# Changing a minibinder against a bacterial EthD domain-containing protein

Target, a bacterial EthD domain-containing protein: MVKYTVLVTRKAGLTWEEYDAYWKNHHGTVVKSVPEFMRHVRKYVQGHLVKGAMPFGAAGGYDGIAELWFDSVEELETAFKEPRYLAIIRPDELKFADLEKCMTFITEEIQVV

Starting minibinder, 69 residues: SEEEEVRRLKEEILRLLAELAKYNKEKSRIVRKLFIKVGGDSIEFLKEYIEGLKETTEEAKEEARAAAQ

In silico complex, binder last:
């Protein structure tokens, strides 16, 4: 099992509240509306910043974290090549994210506790 | 023929991308770039892409209409 992680940068011109609401309330619905993509996804989690919380260590330049789990790298690659993902989900990200400034990682998890 | 159908579907994609660009040029550019990078030539792939692109284009039209009000 692999995890796809996105460090999300908010679209320029949005307030935090507009960004947070669109991603939370609308984009998740758009993603779920595409079964051709969702059939590959074992888990999808959005990490929204806790308002007023002080991070331990250096403050980051990112506004949130998306996490998606897949059975393998091959399943992940297939999911992101789905024609309806490319035509529907990916363009919807432009409503809340600056796609060129987002960073992505593909990892295997080691459970420490 | 299968080759003629593929050409016809690709032409329809180009027309839909041009229409999308009338309402959101950035979104049209991103969708085109992704299609060129990873797009397939199967009739099933192209038909599914067209259906998704139609949905995206209709959303862009609604966004443009709302911004004009």
């Amino acid at each position: 099992m692999v995890k796809y992680t996105v460090l999300v940068t908010r679209k320029a011109g949005l307030t935090w509240e507009e960004y947070d609401a669109y991603w939370k309330n609308h984009h998740g619905t758009v993603v779920k509306s595409v079964p051709e993509f969702m059939r590959h996804v074992r888990k999808y989690v959005q990490g929204h910043l806790v308002k007023g919380a002080m991070p331990f260590g250096a403050a980051g330049g990112y506004d949130g974290i998306a996490e998606l789990w897949f059975d393998s790298v091959e399943e992940l690659e297939t999911a992101f090549k789905e024609p309806r993902y490319l035509a529907i989900i990916r363009p919807d990200e432009l409503k809340f994210a600056d796609l060129e400034k987002c960073m992505t990682f593909i990892t295997e998890e080691i459970q420490v506790v | 023929s299968e080759e003629e159908e593929v050409r016809r579907l690709k032409e329809e994609i180009l027309r839909l991308l041009a229409e999308l660009a009338k309402y959101n040029k950035e979104k049209s550019r991103i969708v085109r770039k992704l299609f060129i990078k990873v797009g397939g030539d199967s009739i099933e792939f192209l038909k599914e892409y067209i259906e998704g692109l139609k949905e995206t284009t209709e959303e862009a039209k609604e966004e443009a209409r709302a911004a004009a009000q």

The site is a mostly helical surface where target Pro83, Leu86, Ala87, Pro91 and Leu94 form a nonpolar strip, bordered by positively charged Lys81, Arg84, Arg90 and Lys95. The binder lays its second and third helices against it.

All structures and outcomes here are computed predictions, and none has been checked by experiment. Each round makes changes to the best design so far, called the parent, and is judged against it.

## Round 1: R29Y

Problem: Is R29Y an upgrade over the parent for binding?

Solution: No, it is a predicted downgrade. Binder Arg29, on helix 2, has no stable contact with the target, yet the tyrosine variant cannot be placed reliably. The contacts do not explain the loss.

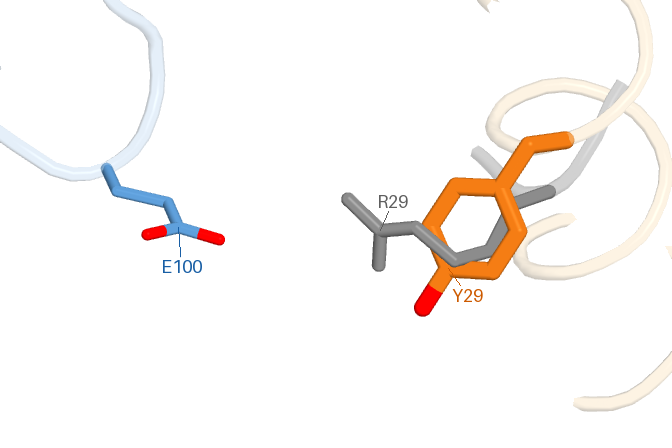
R29Y with target Glu100, showing the old side chain in gray, the new one in orange and the target in blue. Here and below, any dashes link polar atoms that lie close in one sampled model; the text goes by what most predictions agree on, which may be fewer bonds.

## Round 2: F45M and E59N

Problem: With F45M and E59N, is binding stronger or weaker?

Solution: Weaker, in the prediction. On the parent's helix 3, Phe45 rests on target Pro83, while Glu59 forms a salt bridge with target Lys95 near target Asp92. The variant's placement is uncertain, and losing either the ring or the charge could be responsible.

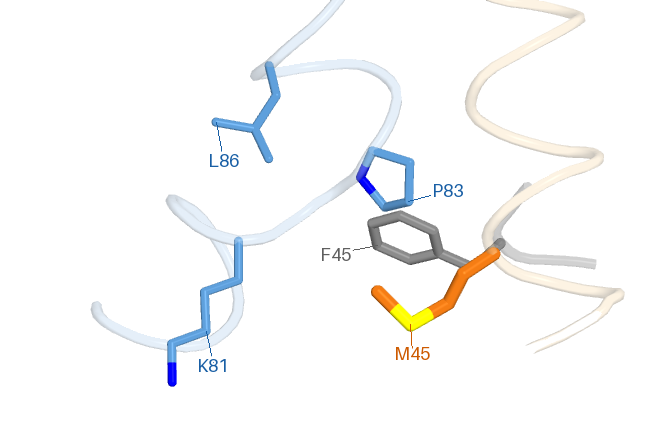
F45M with target Lys81, Pro83 and Leu86.

## Round 3: E48R

Problem: Does E48R leave binding intact?

Solution: No, it severely impairs predicted binding. Binder Glu48, on helix 3, lies against target Pro83 and Arg84, close to target Glu82. Arginine might complement that acid, but no dependable pose emerges. Repulsion from target Arg84 may outweigh any attraction.

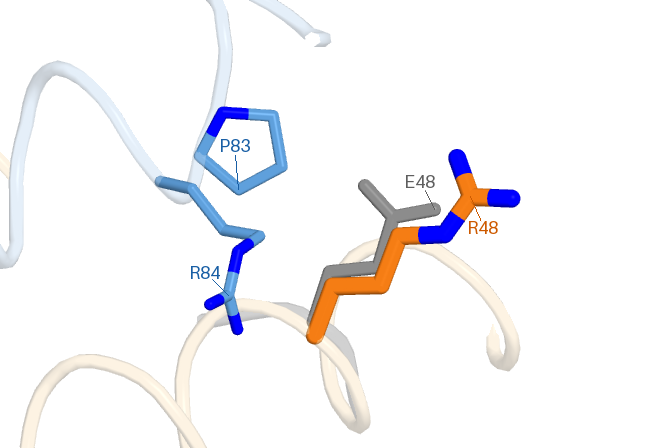
E48R laid onto the parent's pose, with target Pro83 and Arg84.

## Round 4: I30L

Problem: Is there any binding benefit from I30L?

Solution: Yes, a large predicted benefit. On binder helix 2, Ile30 touches target Leu94, whereas Leu30 also reaches target Arg90. Leucine branches farther from the backbone and suits helices better, which may improve the fit.

Elsewhere, binder Glu26 gains a salt bridge with target Lys11, binder Tyr49 meets target Leu86, and binder Glu59 loses its bridge to target Lys95. I30L is carried forward.

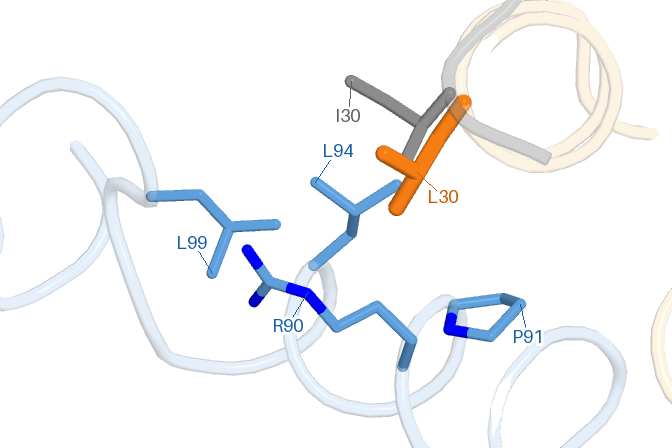
I30L with target Arg90, Pro91, Leu94 and Leu99.

## Round 5: E48K and E51D

Problem: Are E48K and E51D together an upgrade for binding?

Solution: No, they are a steep predicted downgrade. In the parent, Glu48 touches target Pro83, and Glu51, a turn along helix 3, pairs with target Arg84. The variant has no trustworthy pose. Lysine may repel that arginine, and the shorter aspartate may fail to reach it, but the effects cannot be separated.

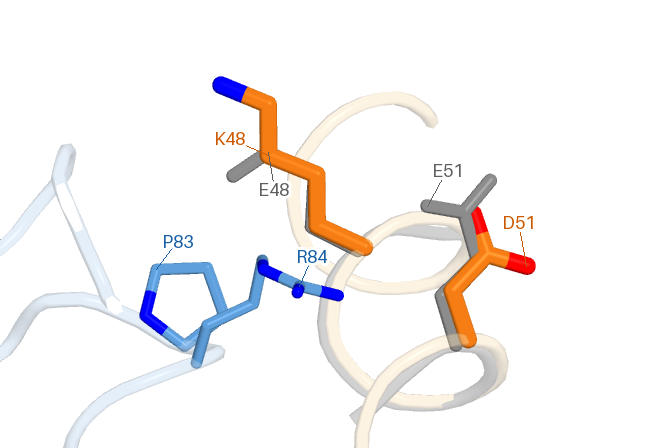
E48K and E51D laid onto the parent's pose, with target Pro83 and Arg84.

## Round 6: G52W

Problem: Which word fits the G52W variant's binding, stronger or weaker?

Solution: Weaker, by a wide computed margin. Binder Gly52, on helix 3, just grazes target Arg84, Ala87 and Ile88. With tryptophan, the binder's position becomes uncertain. Glycine probably allows a close approach that leaves no room for a bulky ring.

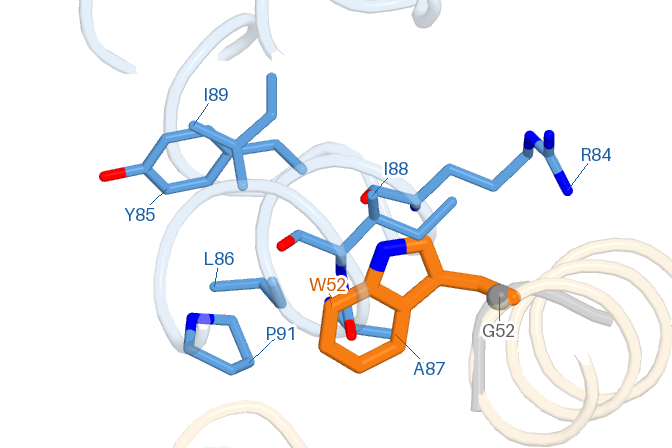
G52W laid onto the parent's pose, with target residues including Arg84, Ala87 and Ile88.

## Round 7: F45W

Problem: Does binding hold up with F45W?

Solution: Yes, and it is predicted to improve. Binder Trp45 keeps phenylalanine's contact with target Pro83, adds target Leu86 and forms a hydrogen bond to the backbone of target Lys81. The larger ring and its NH donor, which phenylalanine lacks, plausibly explain the gain. F45W joins I30L in the parent.

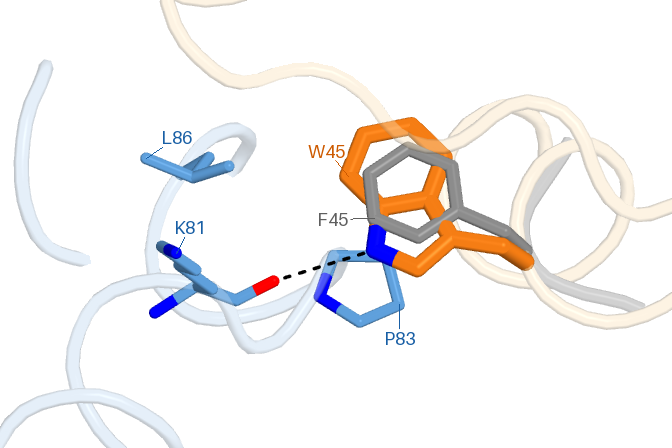
F45W with target Lys81, Pro83 and Leu86.

## Round 8: V38Y and Y49A

Problem: Do V38Y and Y49A bring any binding benefit?

Solution: Yes, a predicted benefit. On binder helix 2, Tyr38 touches target Leu86, as valine does. On helix 3, Tyr49 covers target Pro83, Leu86 and Ala87, while Ala49 only brushes Pro83 and Ala87.

Meanwhile, binder Val31 gains contact with target Ala87, binder Phe35 settles against target Leu86 and Ala87, and binder Lys27 leaves target Leu94. Binder Glu48 is no longer close to target Glu82. The smaller residue at 49 may let helix 2 repack, though neither change can be credited alone. Both are carried forward.

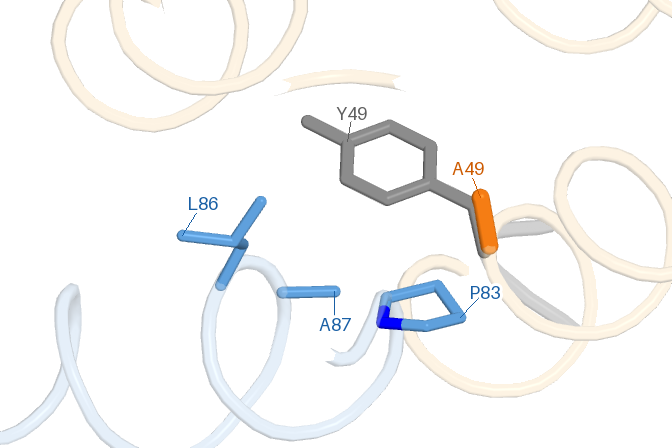
Y49A with target Pro83, Leu86 and Ala87.

## Round 9: L30S

Problem: Is L30S an upgrade on the parent's binding?

Solution: No, it is modelled as a downgrade. Binder Leu30 now sits against target Leu94 and Leu99, while serine scarcely reaches Leu94. A small polar side chain probably leaves this nonpolar patch poorly covered. Leucine stays.

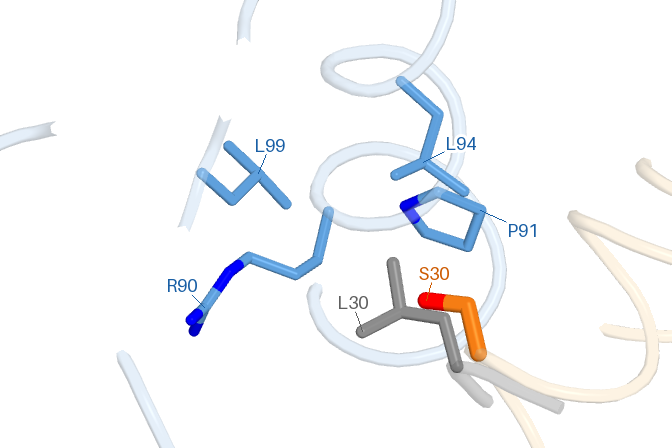
L30S with target Arg90, Pro91, Leu94 and Leu99.

## Round 10: F35Q and G52D

Problem: Do F35Q and G52D make binding stronger or weaker?

Solution: Much weaker, as predicted. The parent's Phe35 covers target Leu86 and Ala87, and its Gly52 skims target Arg84, Ala87 and Ile88. The variant finds no convincing pose. Both changes bring polar groups to a largely nonpolar surface, and aspartate may also crowd it, but their shares of the loss are unknown.

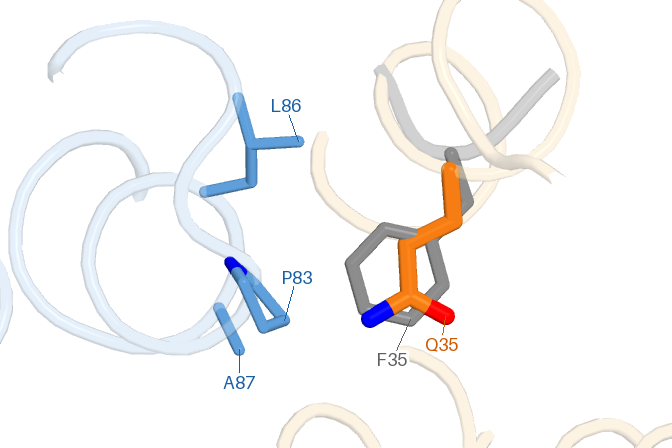
F35Q laid onto the parent's pose, with target Pro83, Leu86 and Ala87.

## Round 11: E48D

Problem: Does E48D leave binding intact?

Solution: Yes, predicted binding is essentially untouched. Binder Glu48 now touches target Pro83 and forms a salt bridge with target Arg84. Aspartate keeps both contacts and avoids the nearby negative charge of target Glu36. Alongside round 3, this suggests that charge matters more than length. The parent keeps Glu48.

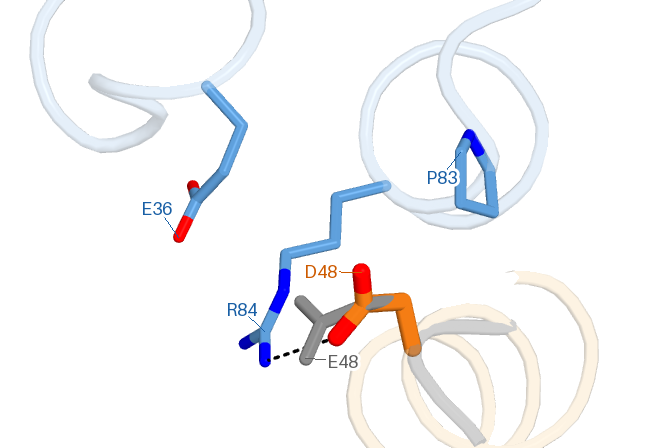
E48D with target Glu36, Pro83 and Arg84.

## Round 12: E26Y

Problem: Does binding benefit from E26Y?

Solution: Neither benefit nor harm is predicted. Binder Glu26, on helix 2, pairs with target Lys11 and leans on target Leu94. Tyrosine loses the salt bridge and only grazes the leucine, so these contacts appear dispensable. The change is not kept.

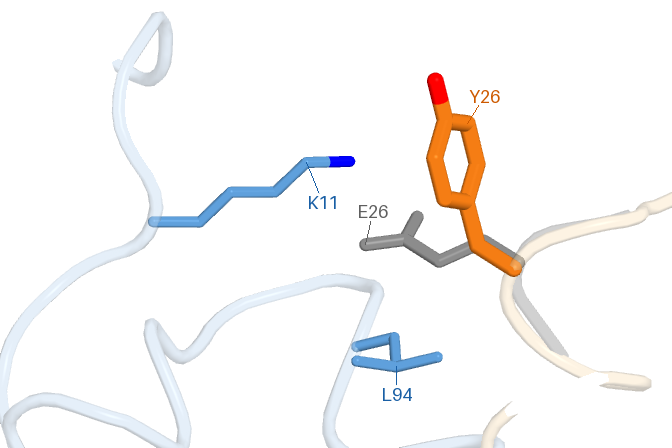
E26Y with target Lys11 and Leu94.

## Round 13: L53M

Problem: Is L53M a binding upgrade over the parent?

Solution: No, it is a predicted sideways move. On binder helix 3, leucine and methionine alike make only glancing contact with target Ala87. Binder Val31 loses its contact with that alanine at no evident cost. Leu53 stays.

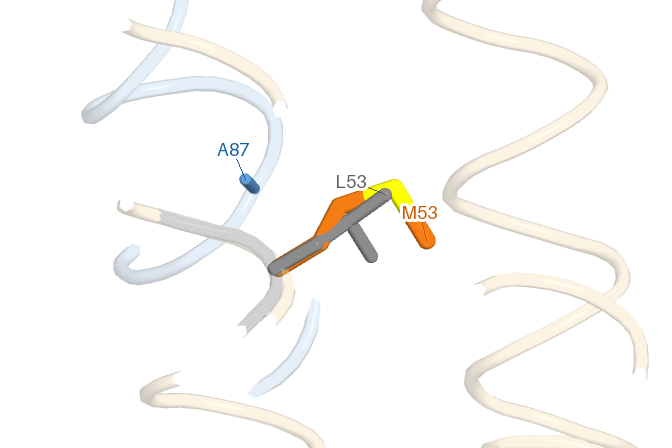
L53M with target Ala87.

## Round 14: E26Y and V31G

Problem: Is the variant with E26Y and V31G a stronger or weaker binder?

Solution: It is expected to be far weaker. In the parent, Glu26 meets target Lys11 and Leu94, and Val31 sits on target Ala87 and Pro91. The variant cannot be positioned with confidence. Since E26Y alone is tolerated, V31G is the likely cause: glycine removes nonpolar packing and may destabilize helix 2.

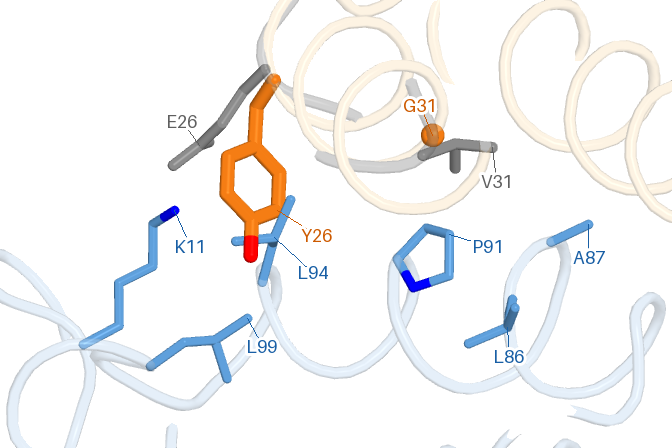
E26Y and V31G laid onto the parent's pose, with target residues including Lys11, Ala87, Pro91 and Leu94.

## Round 15: K27A and T56V

Problem: Do K27A and T56V preserve binding?

Solution: Yes, modelled binding is about the same. On binder helix 2, Lys27 rests on target Pro91, whereas alanine only brushes target Pro91 and Leu94. On helix 3, Val56 trades threonine's hydrogen bond to the backbone of target Ala87 for packing against Pro91. The effects may be small or may cancel. Neither change is kept.

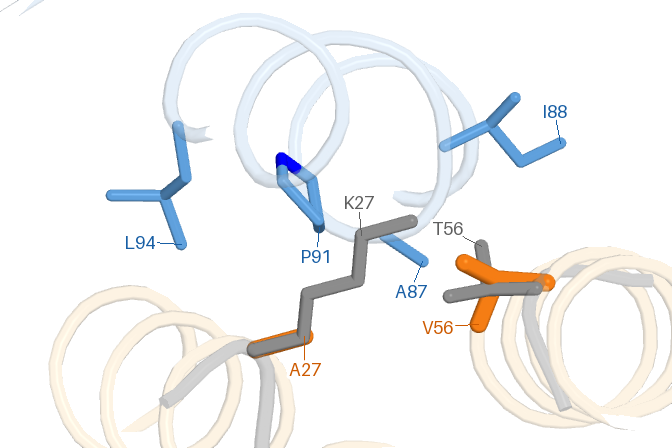
T56V and K27A with target Ala87, Ile88, Pro91 and Leu94.

## Round 16: F35I

Problem: Is there any binding benefit from F35I?

Solution: The prediction shows no benefit and no harm. Binder Phe35 lies on target Leu86 and Ala87, while isoleucine makes no lasting contact. The ring therefore seems optional, at least with a nonpolar replacement. The parent is unchanged.

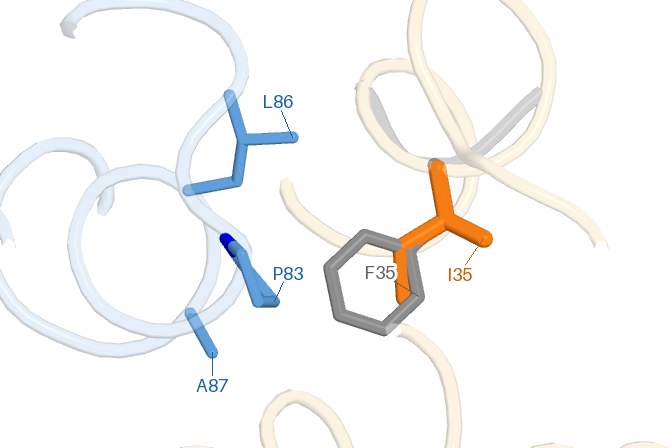
F35I with target Pro83, Leu86 and Ala87.

## What this target wants from a binder

The best design comes from round 8 and carries I30L, V38Y, F45W and Y49A. Its interface is confidently modelled, and its predicted binding is far better than the starting design's.

Final sequence: SEEEEVRRLKEEILRLLAELAKYNKEKSRLVRKLFIKYGGDSIEWLKEAIEGLKETTEEAKEEARAAAQ

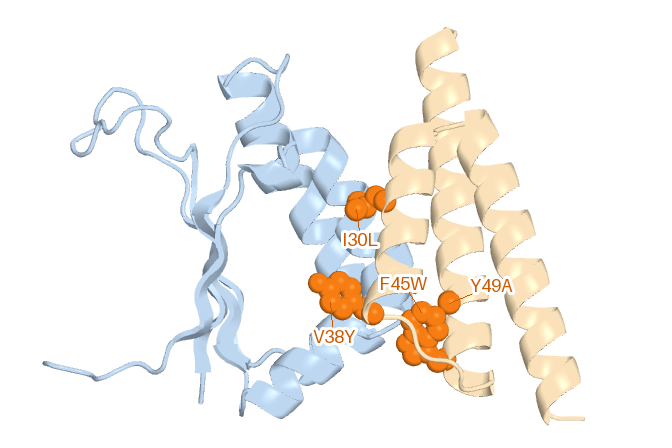
The final complex, with the target in pale blue, the binder in pale orange and side chains that differ from the start as orange spheres.

The predictions favor close coverage of the target's nonpolar strip. On binder helix 2, that means leucine at 30 against target Leu94 and Leu99, and valine at 31 against target Ala87 and Pro91. Binder Leu34 touches target Leu86 and Arg90 but is never varied.

On helix 3, they favor tryptophan at 45, for packing and a backbone hydrogen bond, an acid at 48 beside target Arg84, and glycine at 52. Binder Tyr38 and Ala49 are favored as a pair, while positions 26, 27, 35, 53 and 56 tolerate some change.

The predictions argue against a positive charge at binder position 48, bulk at 52, serine at 30 and glycine at 31. They also disfavor tyrosine at 29, for reasons the contacts leave open.